Scientist: The target is a ubiquitin-like domain-containing protein from Microbotryomycetes: MSEERQEVPEVKPQAEHVSLKIAGQGFPDLMIKVKKTTKLQKMMAAYCERAGKSLSEVRFMFDGVKLRGDQNVASLDIDDDEEEVMIEVASEAVGGSSL

The starting antibody Fv is: VH: QVQLVQSGAEVKKPGASVKVSCKASGYTFTKHRINWMRQAPGQGLEWMGWIFPLNGDTTYADKFQGRVTFTLDTSISTAYMELSRLRSDDTAVYYCARALRGMTNGVLKYWGQGTLVTVSS VL: DVVMTQSPLSLPVTLGQPASISCRSSQSLVYSKLFTFLHWYLQKPGQSPQLLIYLASNRRSGVPDRFSGSGSGTDFTLKISRVEAEDVGVYYCMQSLQGPYTFGQGTKLEIK

Here is the predicted structure of the unmutated complex.
Amino acid sequence: MSEERQEVPEVKPQAEHVSLKIAGQGFPDLMIKVKKTTKLQKMMAAYCERAGKSLSEVRFMFDGVKLRGDQNVASLDIDDDEEEVMIEVASEAVGGSSL
Amino acid sequence: QVQLVQSGAEVKKPGASVKVSCKASGYTFTKHRINWMRQAPGQGLEWMGWIFPLNGDTTYADKFQGRVTFTLDTSISTAYMELSRLRSDDTAVYYCARALRGMTNGVLKYWGQGTLVTVSS
Amino acid sequence: DVVMTQSPLSLPVTLGQPASISCRSSQSLVYSKLFTFLHWYLQKPGQSPQLLIYLASNRRSGVPDRFSGSGSGTDFTLKISRVEAEDVGVYYCMQSLQGPYTFGQGTKLEIK
């Protein structure tokens, strides 16, 4: 039976989309709005297409952690009240990868 | 609602240490850096550094290096600032503030209420 | 250290009139096109500072649109299109591009 009438009507809105701003020194800035269910590979591919880069040339980081294409946006665990979400893009190491 | 609640005012003598607490609620404590600032009476704001609860990393402003220590108790979502070898010019209101994530960790969105520390002989 | 210089330090304003506060940094605060690490805070009398503008020109959610930030490089401006009584307090610019993060000296806005 209904407990709905006793619930406080102040339900925090849940955003379905996140605006991701991608930036890096020597890289073009781009803003991409995506659903939380979107795989990060889609964001990465969209960035690379607009930036004229291949996916193998770059890496994407958030909170100092390299992002994987098989993650979805929800895995970043961004709060709805976060004013700014910056994804860092940088060159991927080539041939001389160090430990 | 994000809230930062600090410990109460302290009166200390020169040479002592003070430890100010900052209890966070309303968000996942490990996701956001906590910055510490102070403000001497009638003066402007001064940044002291930050701590990242995810991994315990710290950065201290050079002026405070060697005298300030930031610590955490993640089980109670609390950050601490300890300042040692207190001098009278350490008299100030001390603030904690929660930043945005990542490289925007200097964007201080939520502030504690401040803790007055008075250093007098 | 990056030095932040505000002017004026004291700003008496008639209610309903515009106000403008300047902030100059000793080094460029530009990281990229979208990211200039200059922020504005208001400290109302007896209160903790509150974020108004982040990354030079973005208003924090809930800040009235009479507040606007502009500028790039080393020269920044906070504008209030029509000053209200609740705008009284001390305004601080802050840079967070390089450690130590540094604040301007503050601009005290008062109603005359």

Where does it sit?

Colleague: Across strand residues including Lys21 and Met86, and acidic loops carrying Asp63, Asp77, Asp79, Asp81 and Glu82. All structures and outcomes here are computed predictions, with no binding measured. Antibody residues are marked HC or LC, for heavy or light chain, and unmarked ones are the target's. Numbering is sequential along each chain.

Scientist: What does HC p.Leu100Thr/p.Tyr110Asn do in CDR-H3?

Colleague: HC Leu100 rests against Glu82 and Glu83, and HC Tyr110 hydrogen-bonds to Asp81. Predicted binding is far weaker than at the start. The variant cannot be placed reliably, so contacts offer no explanation.

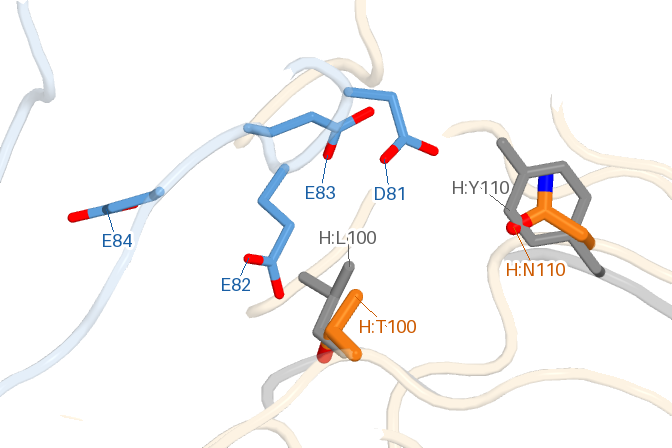
HC p.Leu100Thr/p.Tyr110Asn near Asp81, Glu82 and Glu83, with old side chains gray, new ones orange and target residues blue. The close-ups each come from a single predicted structure, whose polar contacts are dashed; a bond that most other predictions lack is treated as absent in the text.

Scientist: And HC p.Arg101Leu/LC p.Ser32Phe?

Colleague: HC Arg101 lies against Phe62, salt-bridges Asp63 and hydrogen-bonds to the Leu76 and Asp77 backbone. LC Ser32, in CDR-L1, hydrogen-bonds to Asp29. The modelled interaction gets much weaker, with no dependable structure. Hydrophobic side chains cannot make those polar bonds, which may be why.

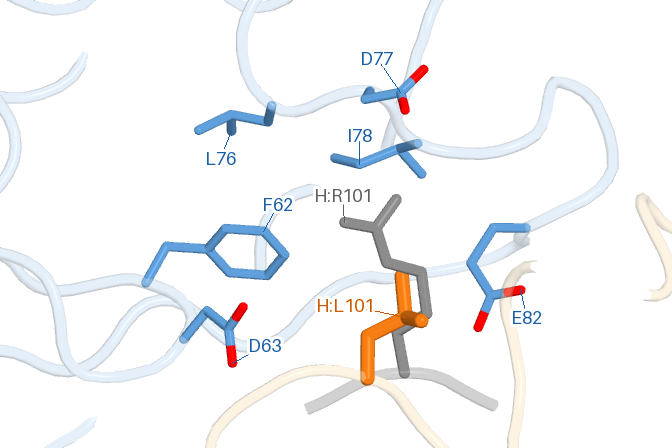
HC p.Arg101Leu beside Phe62, Asp63 and Leu76.

Scientist: What about LC p.Leu34His/p.Phe35Ile in CDR-L1?

Colleague: LC Leu34 contacts Lys21 and Asp29, while LC Phe35 covers Lys21, Ala23, Glu84 and Met86. Predicted affinity is higher, making this the current lead. The histidine only grazes Lys21 and Asp29, the isoleucine keeps Lys21 and Met86, and HC Arg98 gains a salt bridge to Asp79. The benefit may come from the wider interface resettling.

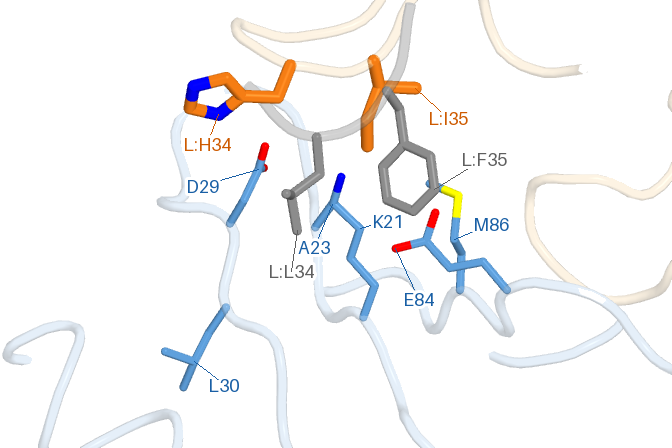
LC p.Leu34His/p.Phe35Ile near Lys21, Asp29 and Met86.

Scientist: Suppose that lead receives LC p.Lys33Ser/p.Asn58Lys?

Colleague: LC Lys33 has no lasting contact, and LC Asn58, in CDR-L2, brushes Glu84. Predicted binding is essentially unchanged, so neither is kept. The serine stays unengaged. LC Lys58 salt-bridges Glu84 but approaches Lys21, so repulsion may offset attraction.

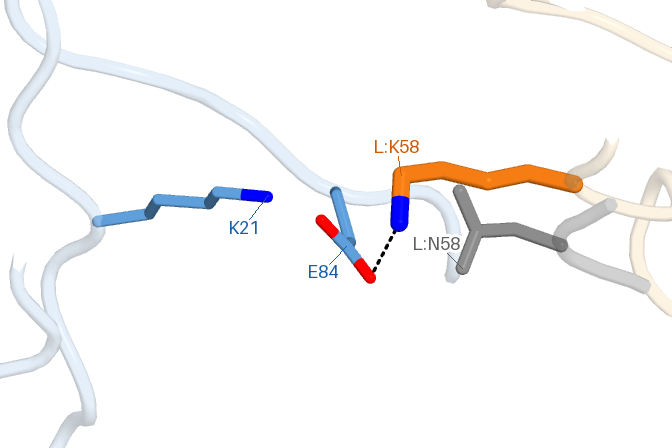
LC p.Asn58Lys with Lys21 and Glu84.

Scientist: How does HC p.Arg98Ile/p.Gly102Asp fare?

Colleague: HC Arg98 pairs with Asp79 and Glu82, and the HC Gly102 backbone hydrogen-bonds to Asp63. The variant is expected to reduce affinity greatly. Its placement is uncertain, but removing positive charge and adding negative charge probably suits this acidic site poorly.

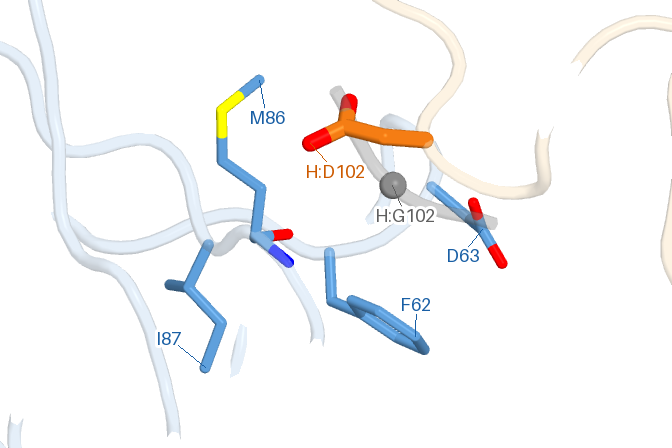
HC p.Gly102Asp near Phe62 and Asp63.

Scientist: And HC p.Lys31Leu/p.Arg101Lys?

Colleague: HC Lys31, in CDR-H1, touches Asp77, and HC Arg101 reaches Phe62, Asp63, Leu76, Asp77 and Glu82. Predicted binding is stronger, and both join the current lead. The leucine still touches Asp77. HC Lys101 keeps the Asp63 salt bridge and nestles against Phe62 and Leu76. New hydrogen bonds link HC His32 to Asp77 and HC Asn105 to Asp63, and may explain the gain, though neither replacement can be credited alone.

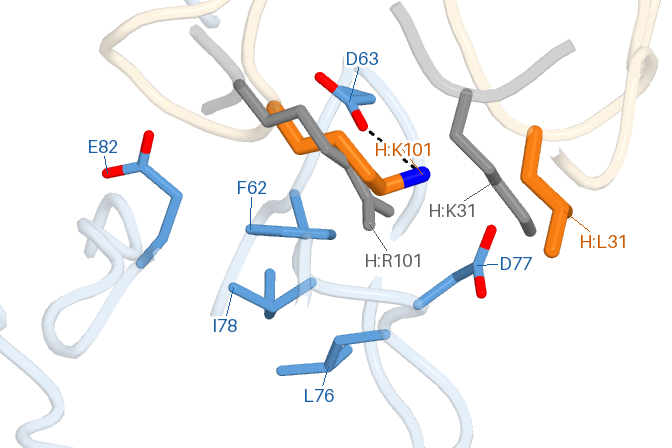
HC p.Lys31Leu/p.Arg101Lys among Phe62, Asp63, Leu76 and Asp77.

Scientist: What follows from HC p.Thr28Asp/p.Leu100His?

Colleague: HC Thr28, in CDR-H1, skims Asp77, and HC Leu100 leans on Glu82. Predicted affinity is much lower. The histidine hydrogen-bonds to Glu82, but LC Tyr54 loses its own bond there. The aspartate stays near Asp77, where like charges may repel.

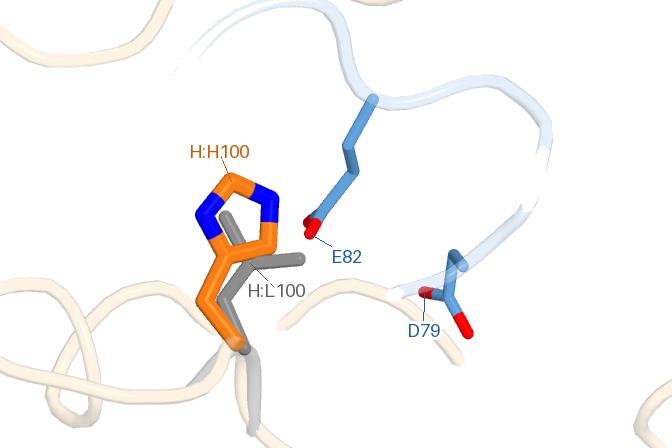
HC p.Leu100His beside Asp79 and Glu82.

Scientist: What about HC p.Phe52Thr/LC p.Tyr54Lys?

Colleague: HC Phe52, in CDR-H2, covers Asp63, and framework residue LC Tyr54 hydrogen-bonds to Glu82. The modelled interaction gets weaker. The new lysine salt-bridges Glu82, but the threonine loses contact and HC Lys101 loses its Asp63 bridge. Those losses seem to outweigh the gain.

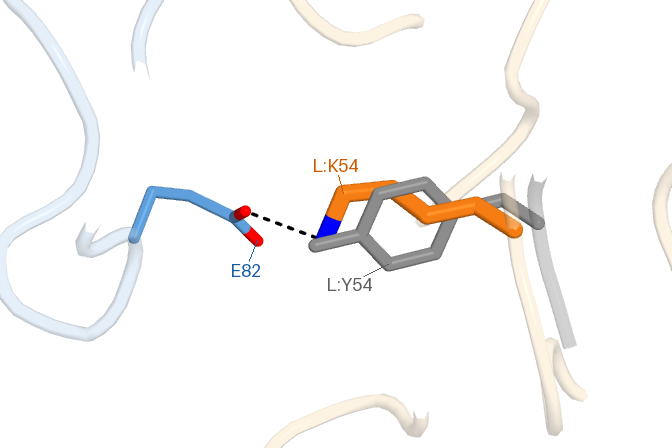
LC p.Tyr54Lys next to Glu82.

Scientist: And HC p.Thr28Ile/p.Phe52Leu?

Colleague: The original residues skim Asp77 and cover Asp63, respectively. This pair is predicted to weaken binding. The isoleucine engages Asp77, but the leucine hardly reaches Asp63. Both variants lacking the HC Phe52 ring suffer, suggesting its breadth matters.

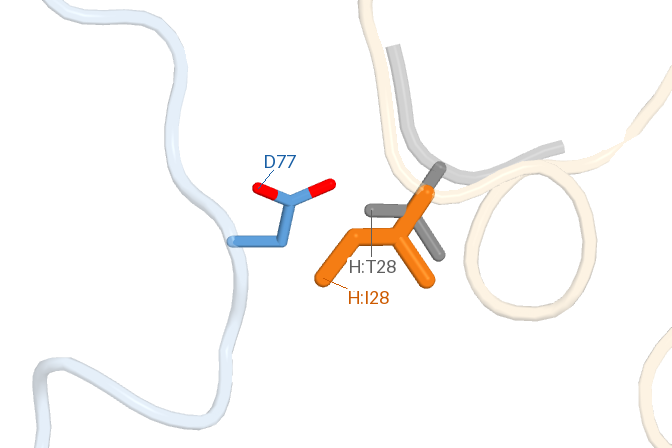
HC p.Thr28Ile next to Asp77.

Scientist: What happens with HC p.Lys101Phe/LC p.Phe37Trp?

Colleague: HC Lys101 holds Phe62, Asp63 and Leu76, while LC Phe37, in CDR-L1, touches the target's terminal Leu99. Predicted binding is far weaker. HC Phe101 meets Phe62 and Val85, and the tryptophan finds no stable partner. Losing the charge at Asp63 is a likely cause.

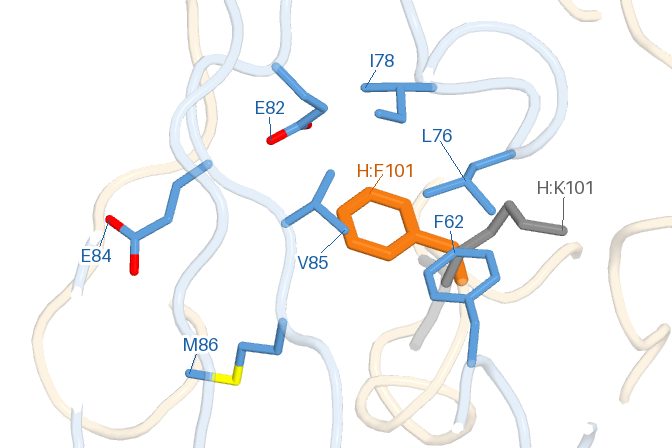
HC p.Lys101Phe near Phe62, Leu76 and Val85.

Scientist: And HC p.Lys101Pro/LC p.Ser61Arg?

Colleague: That lysine bridges to Asp63, and LC Ser61, in CDR-L2, touches Asp81. Predicted affinity is much lower. The arginine touches Asp81 without a salt bridge, and the proline retains only Phe62. Hydrophobic contact alone appears insufficient at HC 101.

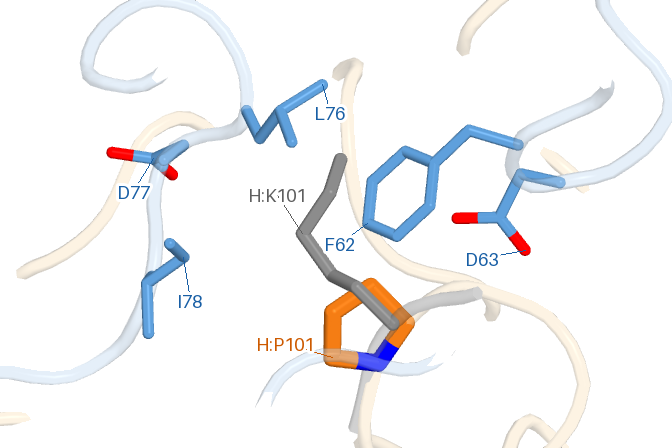
HC p.Lys101Pro beside Phe62, Asp63 and Leu76.

Scientist: How about HC p.Arg33Tyr/LC p.Tyr31Phe?

Colleague: HC Arg33, in CDR-H1, grazes Asp63, Gly64 and Leu99. LC Tyr31, in CDR-L1, spreads over Ala23, Gly24, Gln25 and Leu99. The variant is expected to reduce affinity. HC Tyr33 settles against Asp63, but LC Phe31 keeps only Gly24, so the missing hydroxyl may help position that ring.

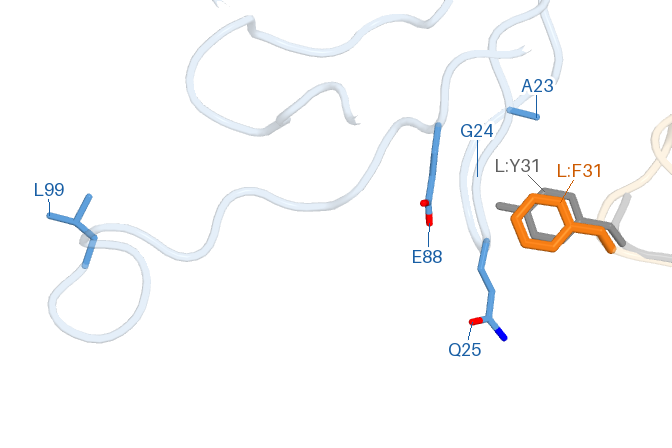
LC p.Tyr31Phe near Ala23, Gly24, Gln25 and Glu88.

Scientist: What does HC p.Leu31Phe/LC p.Ser32Ala do?

Colleague: HC Leu31 touches Asp77, and LC Ser32 hydrogen-bonds to Asp29. The modelled interaction gets weaker. The phenylalanine still meets Asp77, but HC His32 loses its bonds there, and the alanine contacts Gly24 instead of Asp29. Either polar loss could be responsible.

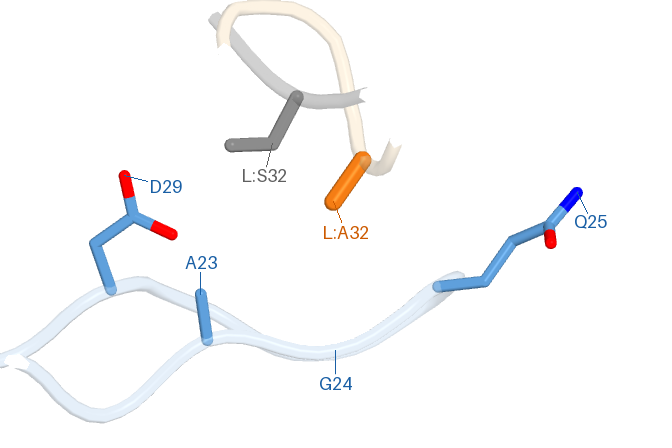
LC p.Ser32Ala with Gly24 and Asp29.

Scientist: And LC p.His34Pro/p.Ile35Phe?

Colleague: LC His34 brushes Lys21 and Asp29, and LC Ile35 rests on Lys21 and Met86. This is predicted to weaken binding sharply. Both new residues touch Lys21, and the ring also covers Ala23 and Met86. However, the antibody shifts and HC Met103 loses its backbone pairing with Met86, perhaps the price of added bulk.

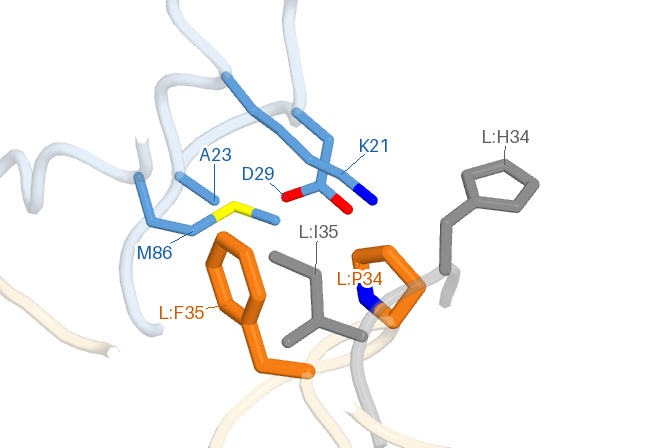
LC p.His34Pro/p.Ile35Phe among Lys21, Ala23, Asp29 and Met86.

Scientist: What about HC p.Leu100Pro/LC p.Tyr54Pro?

Colleague: Both original residues contact Glu82. Predicted binding is far weaker. HC Pro100 scarcely reaches it, LC Pro54 disengages, and the antibody moves, with HC His32 losing its bonds to Asp77. The prolines may distort the backbone around this patch.

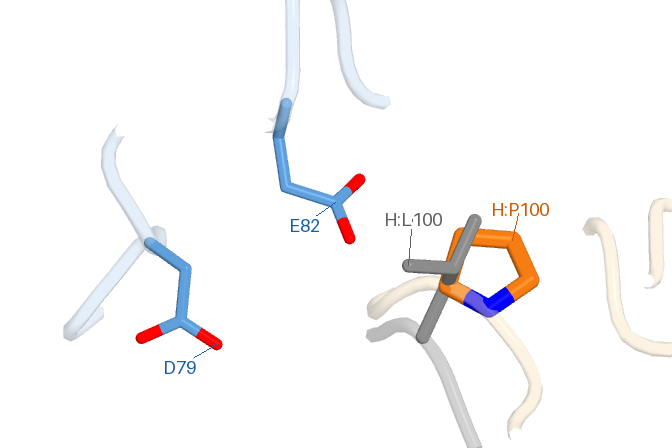
HC p.Leu100Pro near Asp79 and Glu82.

Scientist: And LC p.His34Pro/p.Asn58Lys?

Colleague: LC His34 brushes Lys21 and Asp29, while LC Asn58 now has no lasting contact. The pair is expected to enhance affinity and enters the current lead. The proline only skims Asp29, and LC Lys58 salt-bridges Glu84, apparently without crowding Lys21 this time. That bridge plausibly helps, though the same lysine brings no gain in its earlier setting. Since proline is tolerated here, its earlier setback may reflect LC Phe35 or the combination.

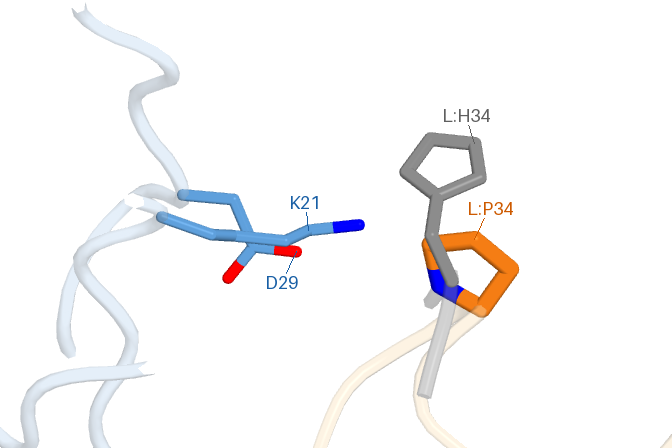
LC p.His34Pro beside Lys21 and Asp29.

Scientist: How does HC p.His32Thr/p.Leu100Lys fare?

Colleague: HC His32 hydrogen-bonds to Asp77, and HC Leu100 leans on Glu82. Predicted affinity is lower. The lysine salt-bridges Glu82, but the threonine merely grazes Asp63, and neighbouring residues lose packing against Asp63 and Asp77. The extra bridge probably cannot compensate.

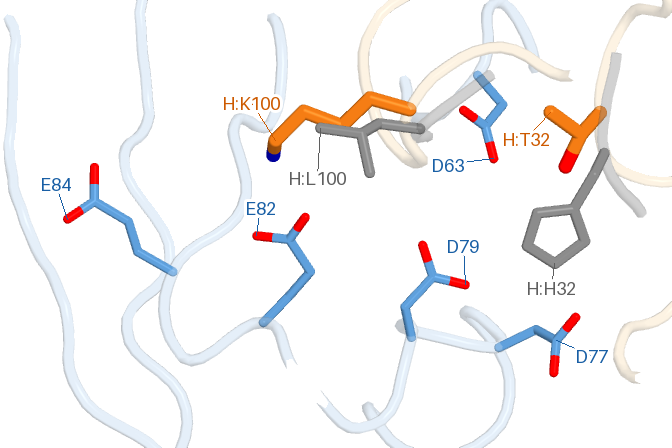
HC p.His32Thr/p.Leu100Lys near Asp63, Asp77 and Glu82.

Scientist: Which design is best overall?

Colleague: The one carrying HC p.Lys31Leu/p.Arg101Lys and LC p.Leu34Pro/p.Phe35Ile/p.Asn58Lys. Its interface is confidently modelled, and predicted binding is far stronger than at the start. Its sequence is: VH: QVQLVQSGAEVKKPGASVKVSCKASGYTFTLHRINWMRQAPGQGLEWMGWIFPLNGDTTYADKFQGRVTFTLDTSISTAYMELSRLRSDDTAVYYCARALKGMTNGVLKYWGQGTLVTVSS VL: DVVMTQSPLSLPVTLGQPASISCRSSQSLVYSKPITFLHWYLQKPGQSPQLLIYLASKRRSGVPDRFSGSGSGTDFTLKISRVEAEDVGVYYCMQSLQGPYTFGQGTKLEIK

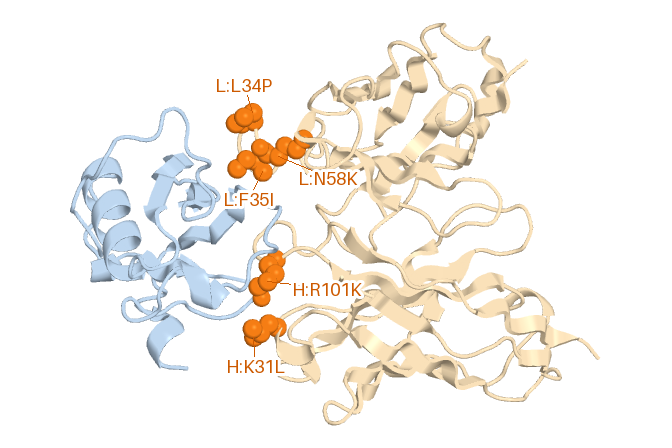
The final complex, with the target pale blue, the antibody pale orange and side chains differing from the start as orange spheres.

Scientist: So what does this target want from a binder?

Colleague: The predictions favor well-placed positive charges: HC Lys101 at Asp63, HC Arg98 at Asp79, HC Lys109 among Asp79, Asp81 and Glu82, and LC Lys58 at Glu84. They favor hydrogen bonds from HC His32 to Asp77, HC Gly102 and HC Asn105 to Asp63, LC Tyr54 to Glu82, and the HC Met103 backbone to Met86. For packing, they prefer aromatic HC Phe52 at Asp63 and LC Tyr31 at Gly24 and Gln25, with aliphatic HC Leu31 at Asp77, HC Leu100 at Glu82 and LC Ile35 over Lys21 and Met86.

They disfavor uncharged residues at HC 101, smaller ones at HC 52, added acids near the acidic loops, prolines facing Glu82, and new salt bridges that cost contacts at Asp63. Because every variant pairs two replacements, each single-position preference remains an inference.